An arginine in a loop of otherwise largely hydrophobic residues marks the site addressed here, on a thioredoxin-like fold domain-containing protein from Nitratifractor. The binder is a helical miniprotein of 93 residues. All structures and outcomes below come from computational prediction, and none reflects a measured affinity.

Target sequence: MMMSLTLKLSTALVATTLLANAEFNLEEYVKKDLIKNPQIKVNGVELLEKRDTNASKDWKAYMFLMNLKVKGKDSNYPETVFVNEKAGLVSMSLYDLKSHKQVGKNFRPAIGEDYYNDAHLIAGIKDAKHKLVVFSDPMCPFCQQNVPTIYKTVKENPDTFALYYYHMPLLRIHPVSDVLTRAMEVLQKQGKFDEAIKMYALNIPISEKVPKKILAAIKKQFNIDISQEQIDAPDIKEAIKNDTDKATRVMLKGTPTVYIDGKYDPEVTSYKKLLKK

Starting binder sequence: SILMLFLDLVALADDPDEDDLKEFKKKYNALRDGDEGKDLEALSEDSSSKEKVEKYFGSSDGKAGDMVELEKILDFIDIEEIQKLLKKVEAAD

The predicted pose of the binder on its target:
Amino acid sequence: MMMSLTLKLSTALVATTLLANAEFNLEEYVKKDLIKNPQIKVNGVELLEKRDTNASKDWKAYMFLMNLKVKGKDSNYPETVFVNEKAGLVSMSLYDLKSHKQVGKNFRPAIGEDYYNDAHLIAGIKDAKHKLVVFSDPMCPFCQQNVPTIYKTVKENPDTFALYYYHMPLLRIHPVSDVLTRAMEVLQKQGKFDEAIKMYALNIPISEKVPKKILAAIKKQFNIDISQEQIDAPDIKEAIKNDTDKATRVMLKGTPTVYIDGKYDPEVTSYKKLLKK
Amino acid sequence: SILMLFLDLVALADDPDEDDLKEFKKKYNALRDGDEGKDLEALSEDSSSKEKVEKYFGSSDGKAGDMVELEKILDFIDIEEIQKLLKKVEAAD
């Protein structure tokens, strides 16, 4: 009896004190409260960015990567949680009662200056007024609708825009993009950016996996010669991997994803507004 | 998020117990009734083709969709296996 009462009083006092003085521990939260399935191992958690939500000064967004082992495979899983440390509260979502919209739906980690480099510059000049960063898969329908137009616009306005292009092949959805993006990278390393962008119009089944068939289709449709040996080169494969790693670190959700001067553009087309300047 | 839902789905054993299925069903219904309902319906539809699933995950009126989330799910389980598990979840009561 006396131990049960003492425990309840001690628990209540400790909880109140911890809520008043405790700092939020993201990794502890992920391991104890977010990932409860015992078949999923949490290898680690990396905070990408902590940001004010505008919902109130007490609510902050934590954008992070979880390194999870799921069915024997390790991978990074991006997530956002909202934390009110003063109140001792965490939520996976907040809704703004005035706008009736989810808070922070468009939150993405900031683009670092290391994203603006010569290896990814495919159009415009380095000192252009505005910098565009694009993550894209040539077989994504929305990429096909938007990316060739972005490329053309930047080429026509090289003092206004610099275009930095990052590969993001969605290999489970568009198997053909494995070879196709490697072929694009071969052309890009040769400074053949027009030829690389022609791949957006390749007439081929999205399920095609055979390198010889894909390279032959490129030759037939565009008269562009790319060898198996070129697409198998270690530097080509590493370039694609490095691009997809950078996409993970900005919590990429889909393709195309466009940044203008380091700011995420959920509309994809906001660069057009800058043409009047 | 739908990614969190499908991590739970993928982690379900081939023969999950009734309590696991009921807990998963609560999370599934919450997302189905929310902003991600169309994406979940596309995954659960019987005759859904890869193109139809891609349309729902990618269709946001020219905005970036949740295609990376779908990509991660498909790393572990194909669409037919997802549909089979979701039917088992729907039958759990």

In the starting model, binder helix 5 lies along the loop bearing that arginine, target R172, and also reaches target K253 and the stretch from V70 to Y77. Binder helix 1 rests against target L34, K71 and Y77. Each variant is built on and compared with the template, the best design so far.

## Variant 1: K50Y+E71V

K50Y+E71V is predicted to be deleterious, and the starting design remains the template. There, binder K50 hydrogen-bonds to the backbone of target R172, while binder E71 lies against target L170 to R172 and bonds to the backbone of L171 and R172. The variant cannot be placed reliably on the target. Valine has no side-chain group to make such bonds, a plausible cost, but the effects of the two edits cannot be separated.

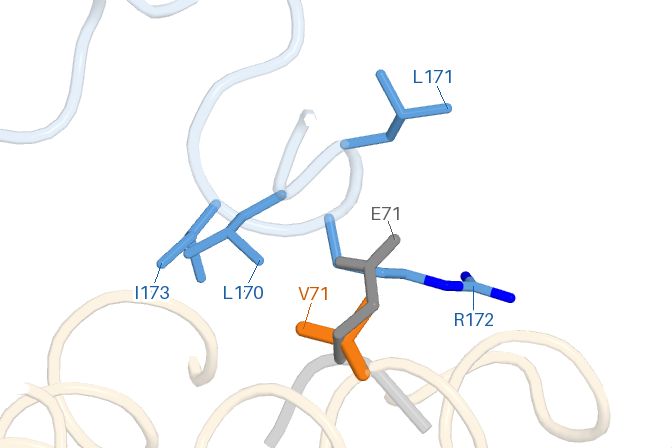
E71V beside target L170, L171, R172 and I173, with the old side chain in gray, the new one in orange and target residues in blue. Only one of the repeated predictions is pictured each time, with dashes for its possible hydrogen bonds; the text counts only contacts that most of the models share.

## Variant 2: A11V

A11V is predicted to be strongly beneficial and enters the template. In helix 1, alanine only grazes target N37 and Q39, whereas valine settles against Q39 and I40. Its added methyl groups probably fill space beside this target loop that alanine leaves open. A hydrogen bond from binder D35 to target Y95 disappears without cancelling the gain.

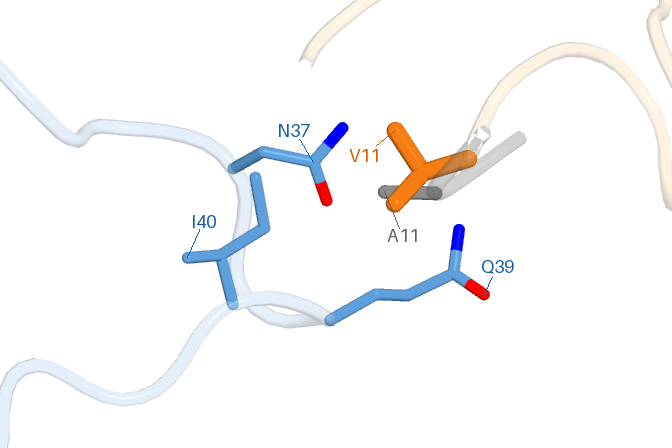
A11V with target N37, Q39 and I40.

## Variant 3: D14Y

For D14Y the prediction is strongly deleterious, so aspartate stays. Binder D14, a loop residue, forms a salt bridge with target K71, and the tyrosine variant yields no dependable binding mode. Loss of the charge pair is a likely cause, though the bulk of the ring may contribute.

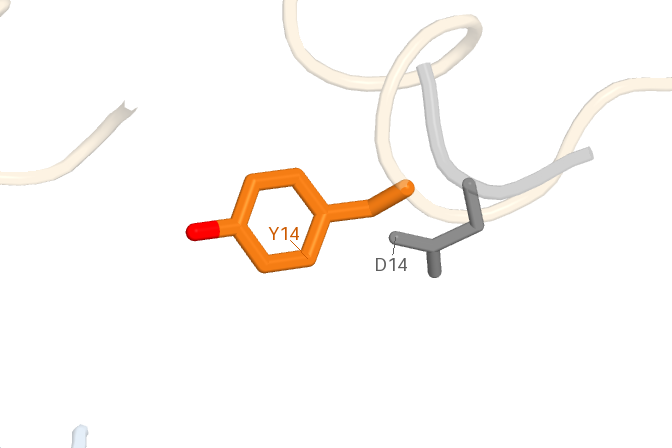
D14Y, with the old binder laid onto the new pose and no target residue near enough to draw.

## Variant 4: M4D+E71Q

Together, M4D+E71Q are predicted to be strongly deleterious, and neither is kept. In the template, binder M4 in helix 1 contacts target L34 and I35, and binder E71 bonds to the target backbone from L171 to I173. The variant's placement is uncertain. Aspartate would bring a charge to a hydrophobic patch, and glutamine removes a charge well suited to backbone NH groups; either or both could be responsible.

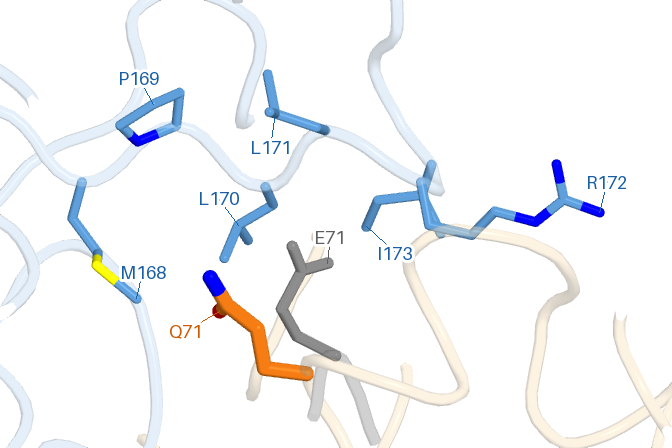
E71Q beside the target segment from M168 to I173.

## Variant 5: L70Y

L70Y is predicted to be strongly deleterious and is dropped. At this helix 5 position, leucine and tyrosine alike make only marginal contact with target I173. The difference appears at binder E54, which loses its contacts with target P141 and H174, including the hydrogen bond to the histidine. The larger ring may disturb the way neighbouring binder helices sit against the target.

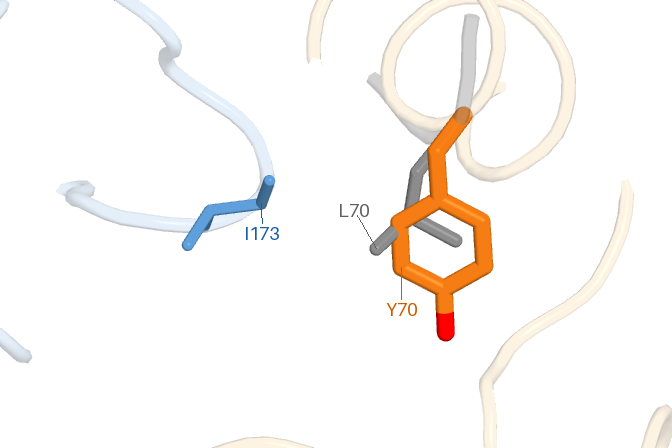
L70Y next to target I173.

## Variant 6: K72F+F76H

A strongly deleterious effect is predicted for K72F+F76H, leaving the template unchanged. From helix 5, binder K72 hydrogen-bonds to target S75 and the N76 backbone and leans on Y77, while binder F76 covers target V70, K71 and K73. No trustworthy complex emerges with the edits. Phenylalanine cannot make lysine's hydrogen bonds, and histidine offers a smaller, more polar ring than phenylalanine, but the share of each is unknown.

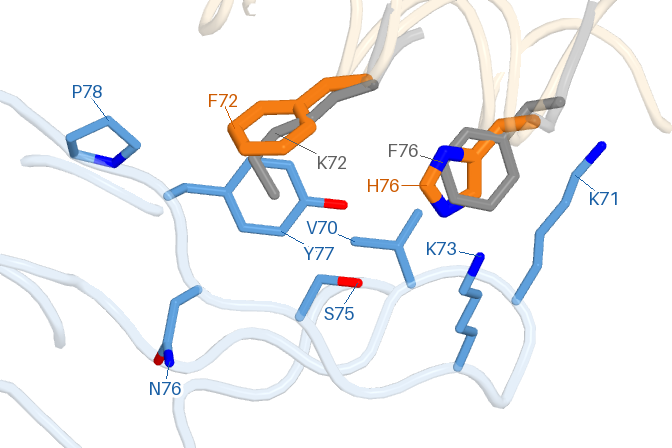
K72F+F76H with target V70, K71, K73 and S75 to P78.

## Variant 7: E54N

E54N is predicted to be neutral, and the template keeps glutamate. Binder E54, in helix 4, touches target P141, I173 and H174 and hydrogen-bonds to H174; the shorter asparagine merely brushes P141. These contacts therefore seem dispensable, which suggests that their loss alone does not explain the L70Y result.

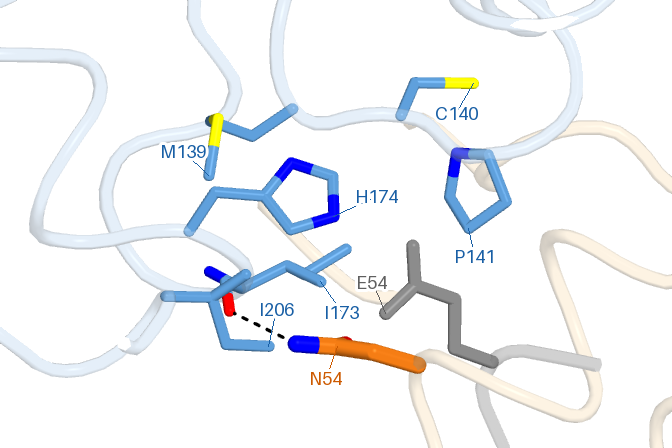
E54N among target M139, C140, P141, I173, H174 and I206.

## Variant 8: D66S

D66S is predicted to be beneficial and is carried forward. The residue sits in the loop just before helix 5 and scarcely contacts target K253 as either aspartate or serine. Elsewhere, binder E54 loses contact with target P141, and binder A64 with target G254. The contacts do not account for the improvement.

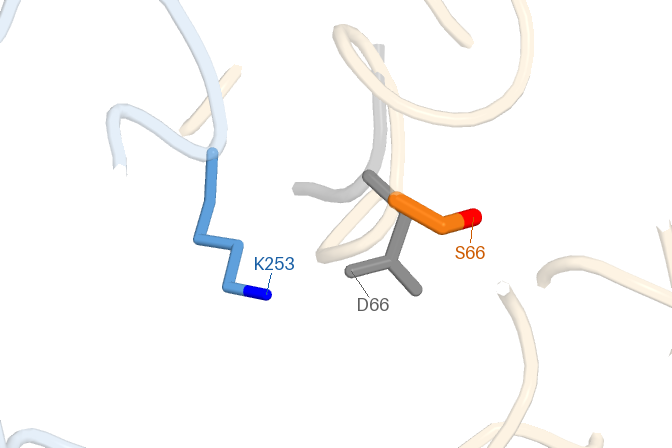
D66S beside target K253.

## Variant 9: E71L

On its own, E71L is predicted to be strongly deleterious, and glutamate is retained. Leucine still lies against target L170, R172 and I173, but the hydrogen bonds to that loop's backbone are gone. Binder M67 also loses its backbone bond to target K253, and binder V68 its contact with target M168. The carboxylate appears to anchor helix 5 in a way that hydrophobic contact cannot, consistent with the variants containing E71V and E71Q.

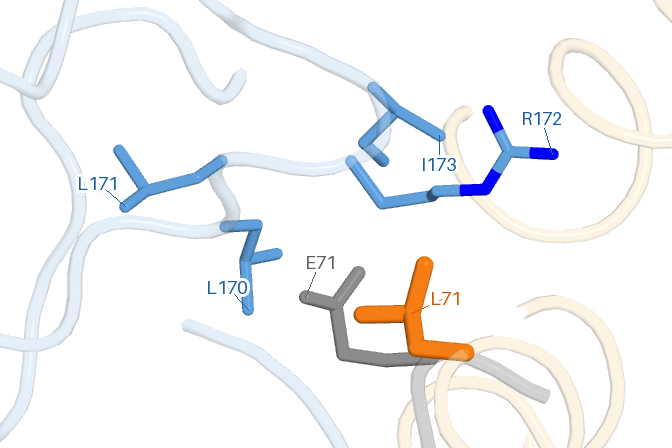
E71L with target L170, L171, R172 and I173.

## Variant 10: G65Y

The predicted effect of G65Y is neutral, and the edit is not adopted. This binder loop position only skims target K253 with either residue, although binder D35 gains a contact with target K105. The ring apparently finds room but no useful partner.

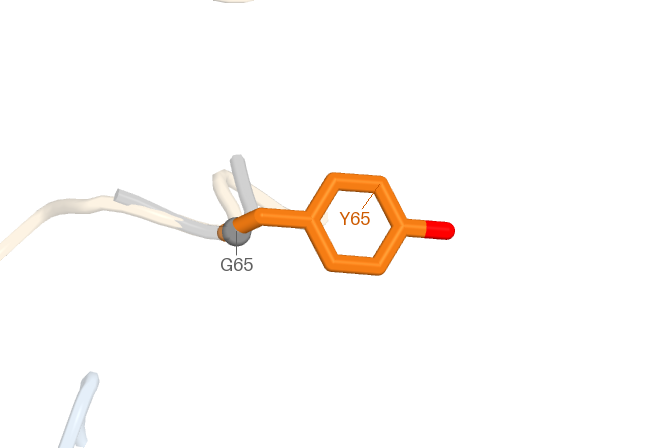
G65Y, with no target residue close enough to be shown.

## Variant 11: V11A+L21K

V11A+L21K is predicted to be strongly deleterious, so both edits are discarded. Binder V11 fits against target N37, Q39 and I40 in the template, whereas binder L21, in helix 2, has no consistent target contact. The variant has no reliable docked arrangement. Reversing the favorable A11V edit is a likely cause, but lysine at position 21 could also unsettle the binder's own fold.

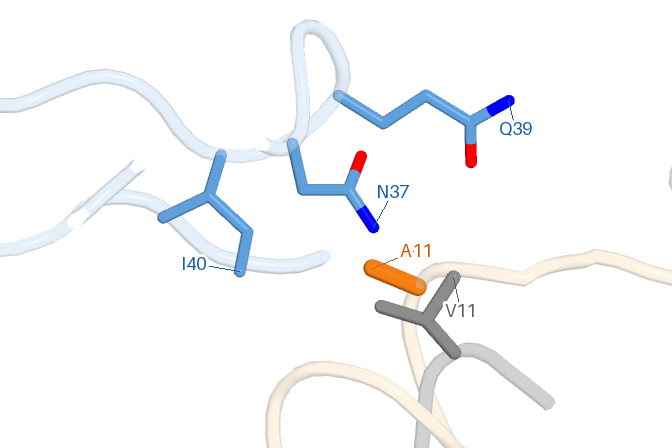
V11A beside target N37, Q39 and I40.

## Variant 12: E36L

E36L is set aside, as it is predicted to be strongly deleterious. Binder E36, in helix 3, has only a glancing contact with target Q102, and leucine makes no lasting contact at all. So small a change at the interface leaves the large effect unexplained.

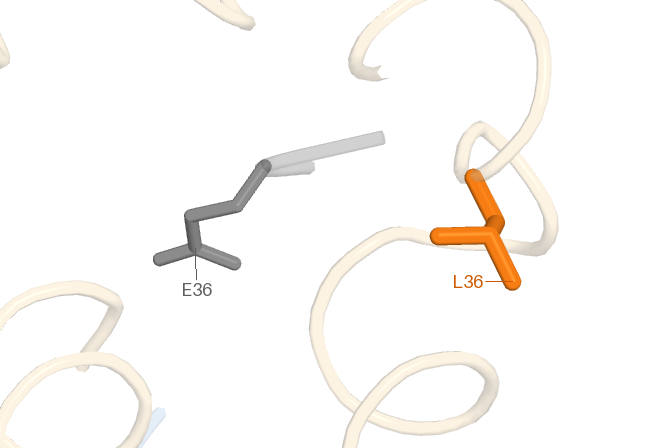
E36L, with the old binder overlaid on the new pose and no target residue within drawing distance.

## Variant 13: V10A

V10A is predicted to be neutral, and valine stays. In helix 1, binder V10 rests on target K71, while alanine instead makes a backbone hydrogen bond to it. Binder V11 loses contact with target N37, and binder D14 loses its salt bridge to target K71. That bridge thus seems expendable here, so the D14Y penalty may involve more than the lost charge pair.

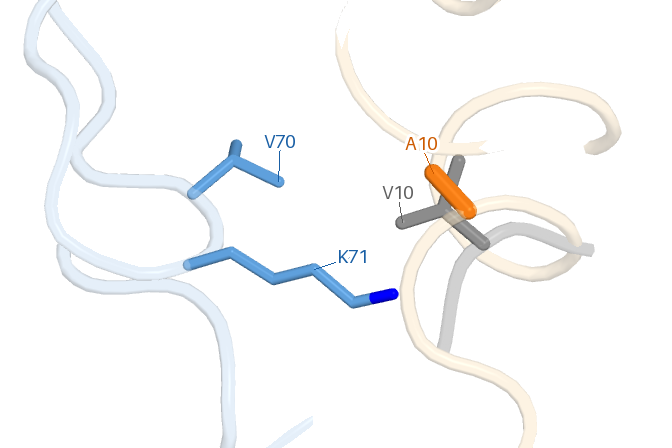
V10A with target V70 and K71.

## Variant 14: L74E

The prediction for L74E is strongly deleterious, and the template keeps leucine. Binder L74, in helix 5, lies against target R172, but glutamate hardly reaches L171 or R172 and forms no salt bridge. Binder L70, I77 and I79 gain contacts with that arginine. Meanwhile, binder M67 and V68 lose their backbone bonds to target K253, and binder E71 its bond to target I173. This pattern suggests that helix 5 shifts when the nonpolar support for the arginine is removed.

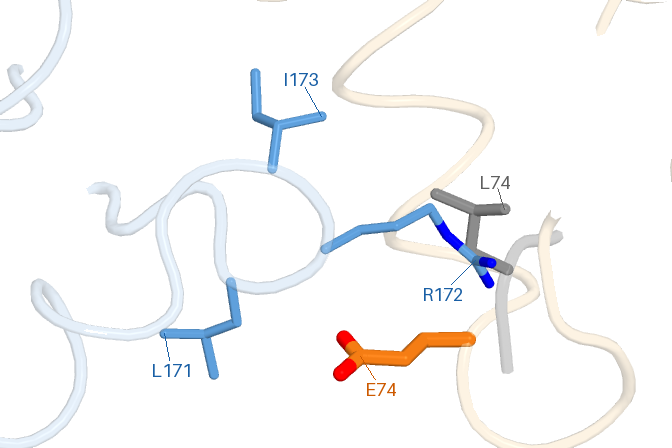
L74E beside target L171, R172 and I173.

## Variant 15: G34T+D75E

G34T+D75E is predicted to be beneficial, and both edits join the template. Binder loop residue G34 grazes target Y95, while threonine has no persistent target contact. In helix 5, binder D75 forms salt bridges with target K73 and R172; glutamate keeps the K73 bridge and lies against both residues, and binder E71 gains a bridge to target R172. The longer side chain may fit this basic pair better, though neither edit is tested alone.

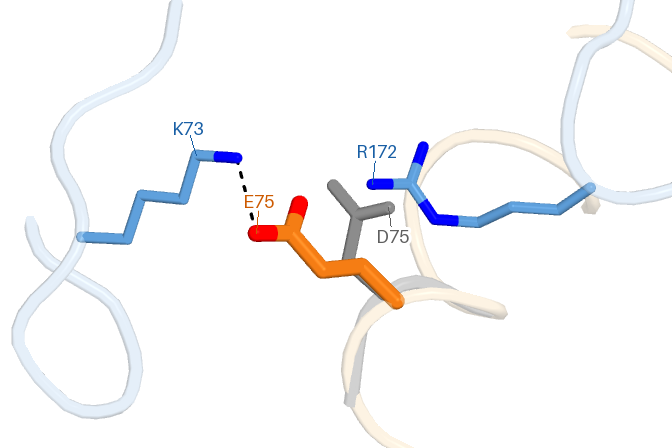
D75E with target K73 and R172.

## Variant 16: L70I

L70I is predicted to be deleterious and is not retained. Leucine's faint contact with target I173 vanishes, and binder M67 leaves I173 while gaining target G254. Binder V10 adds a backbone hydrogen bond to target K71, and binder E54 a contact with target I206. Taken with L70Y, the result suggests that leucine's shape helps position neighbouring binder residues.

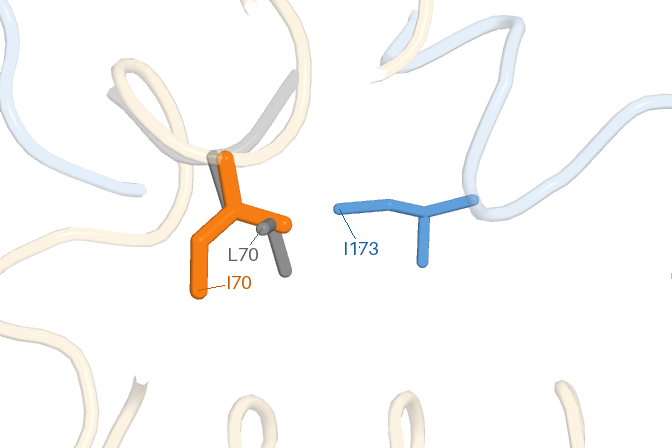
L70I next to target I173.

## Variant 17: M4I

A neutral outcome is predicted for M4I, and methionine remains. Both side chains reach from helix 1 to target L34 and I35, so this patch appears to accept nonpolar residues of similar size despite a difference in branching.

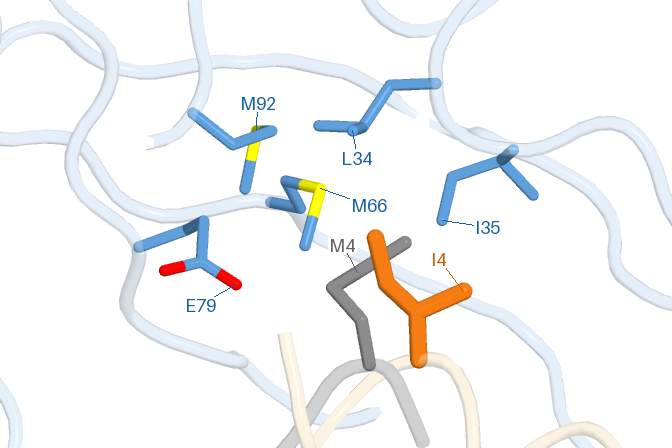
M4I among target L34, I35, M66, E79 and M92.

## The best design and what the target favors

The best design is variant 15, which carries A11V+G34T+D66S+D75E relative to the start. It is predicted to be far better than the starting design, and its interface is modelled with confidence.

Final binder sequence: SILMLFLDLVVLADDPDEDDLKEFKKKYNALRDTDEGKDLEALSEDSSSKEKVEKYFGSSDGKAGSMVELEKILEFIDIEEIQKLLKKVEAAD

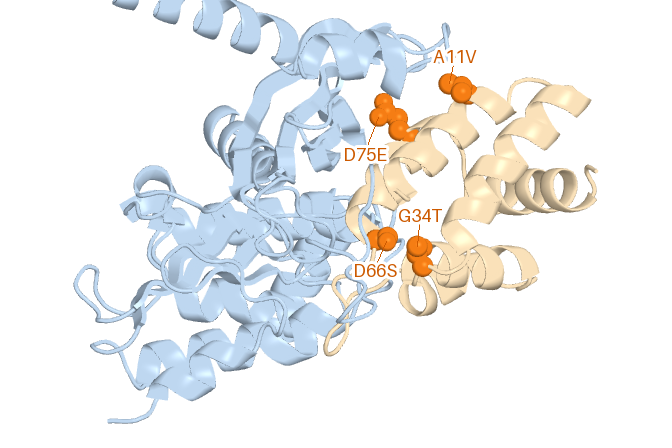
The final complex, with the target in pale blue, the binder in pale orange and side chains that differ from the start as orange spheres.

The predictions favor a binder that holds helix 5 against the target loop from L170 to I173. Glutamate at binder position 71 bonds to that loop's backbone, leucine at 74 supports target R172, and an acidic residue at 75 pairs with target K73, with glutamate favored when accompanied by T34. Binder M67 and V68 add hydrophobic contact and backbone bonds to target K253. Binder K72 and F76 supply hydrogen bonds and an aromatic surface to the target stretch from V70 to Y77, although they are tested only together.

On binder helix 1, the models prefer valine to alanine at position 11 and accept methionine or isoleucine at 4. They also favor serine over aspartate at binder position 66 and the retention of D14, E36 and L70, for reasons the direct contacts explain only partly or not at all. Binder positions 10, 54 and 65 tolerate the substitutions tried. The changes to avoid, as predicted, are removing the carboxylate at 71, adding one at 74, replacing leucine 70 with an aromatic or beta-branched residue, and placing tyrosine at 14 or leucine at 36.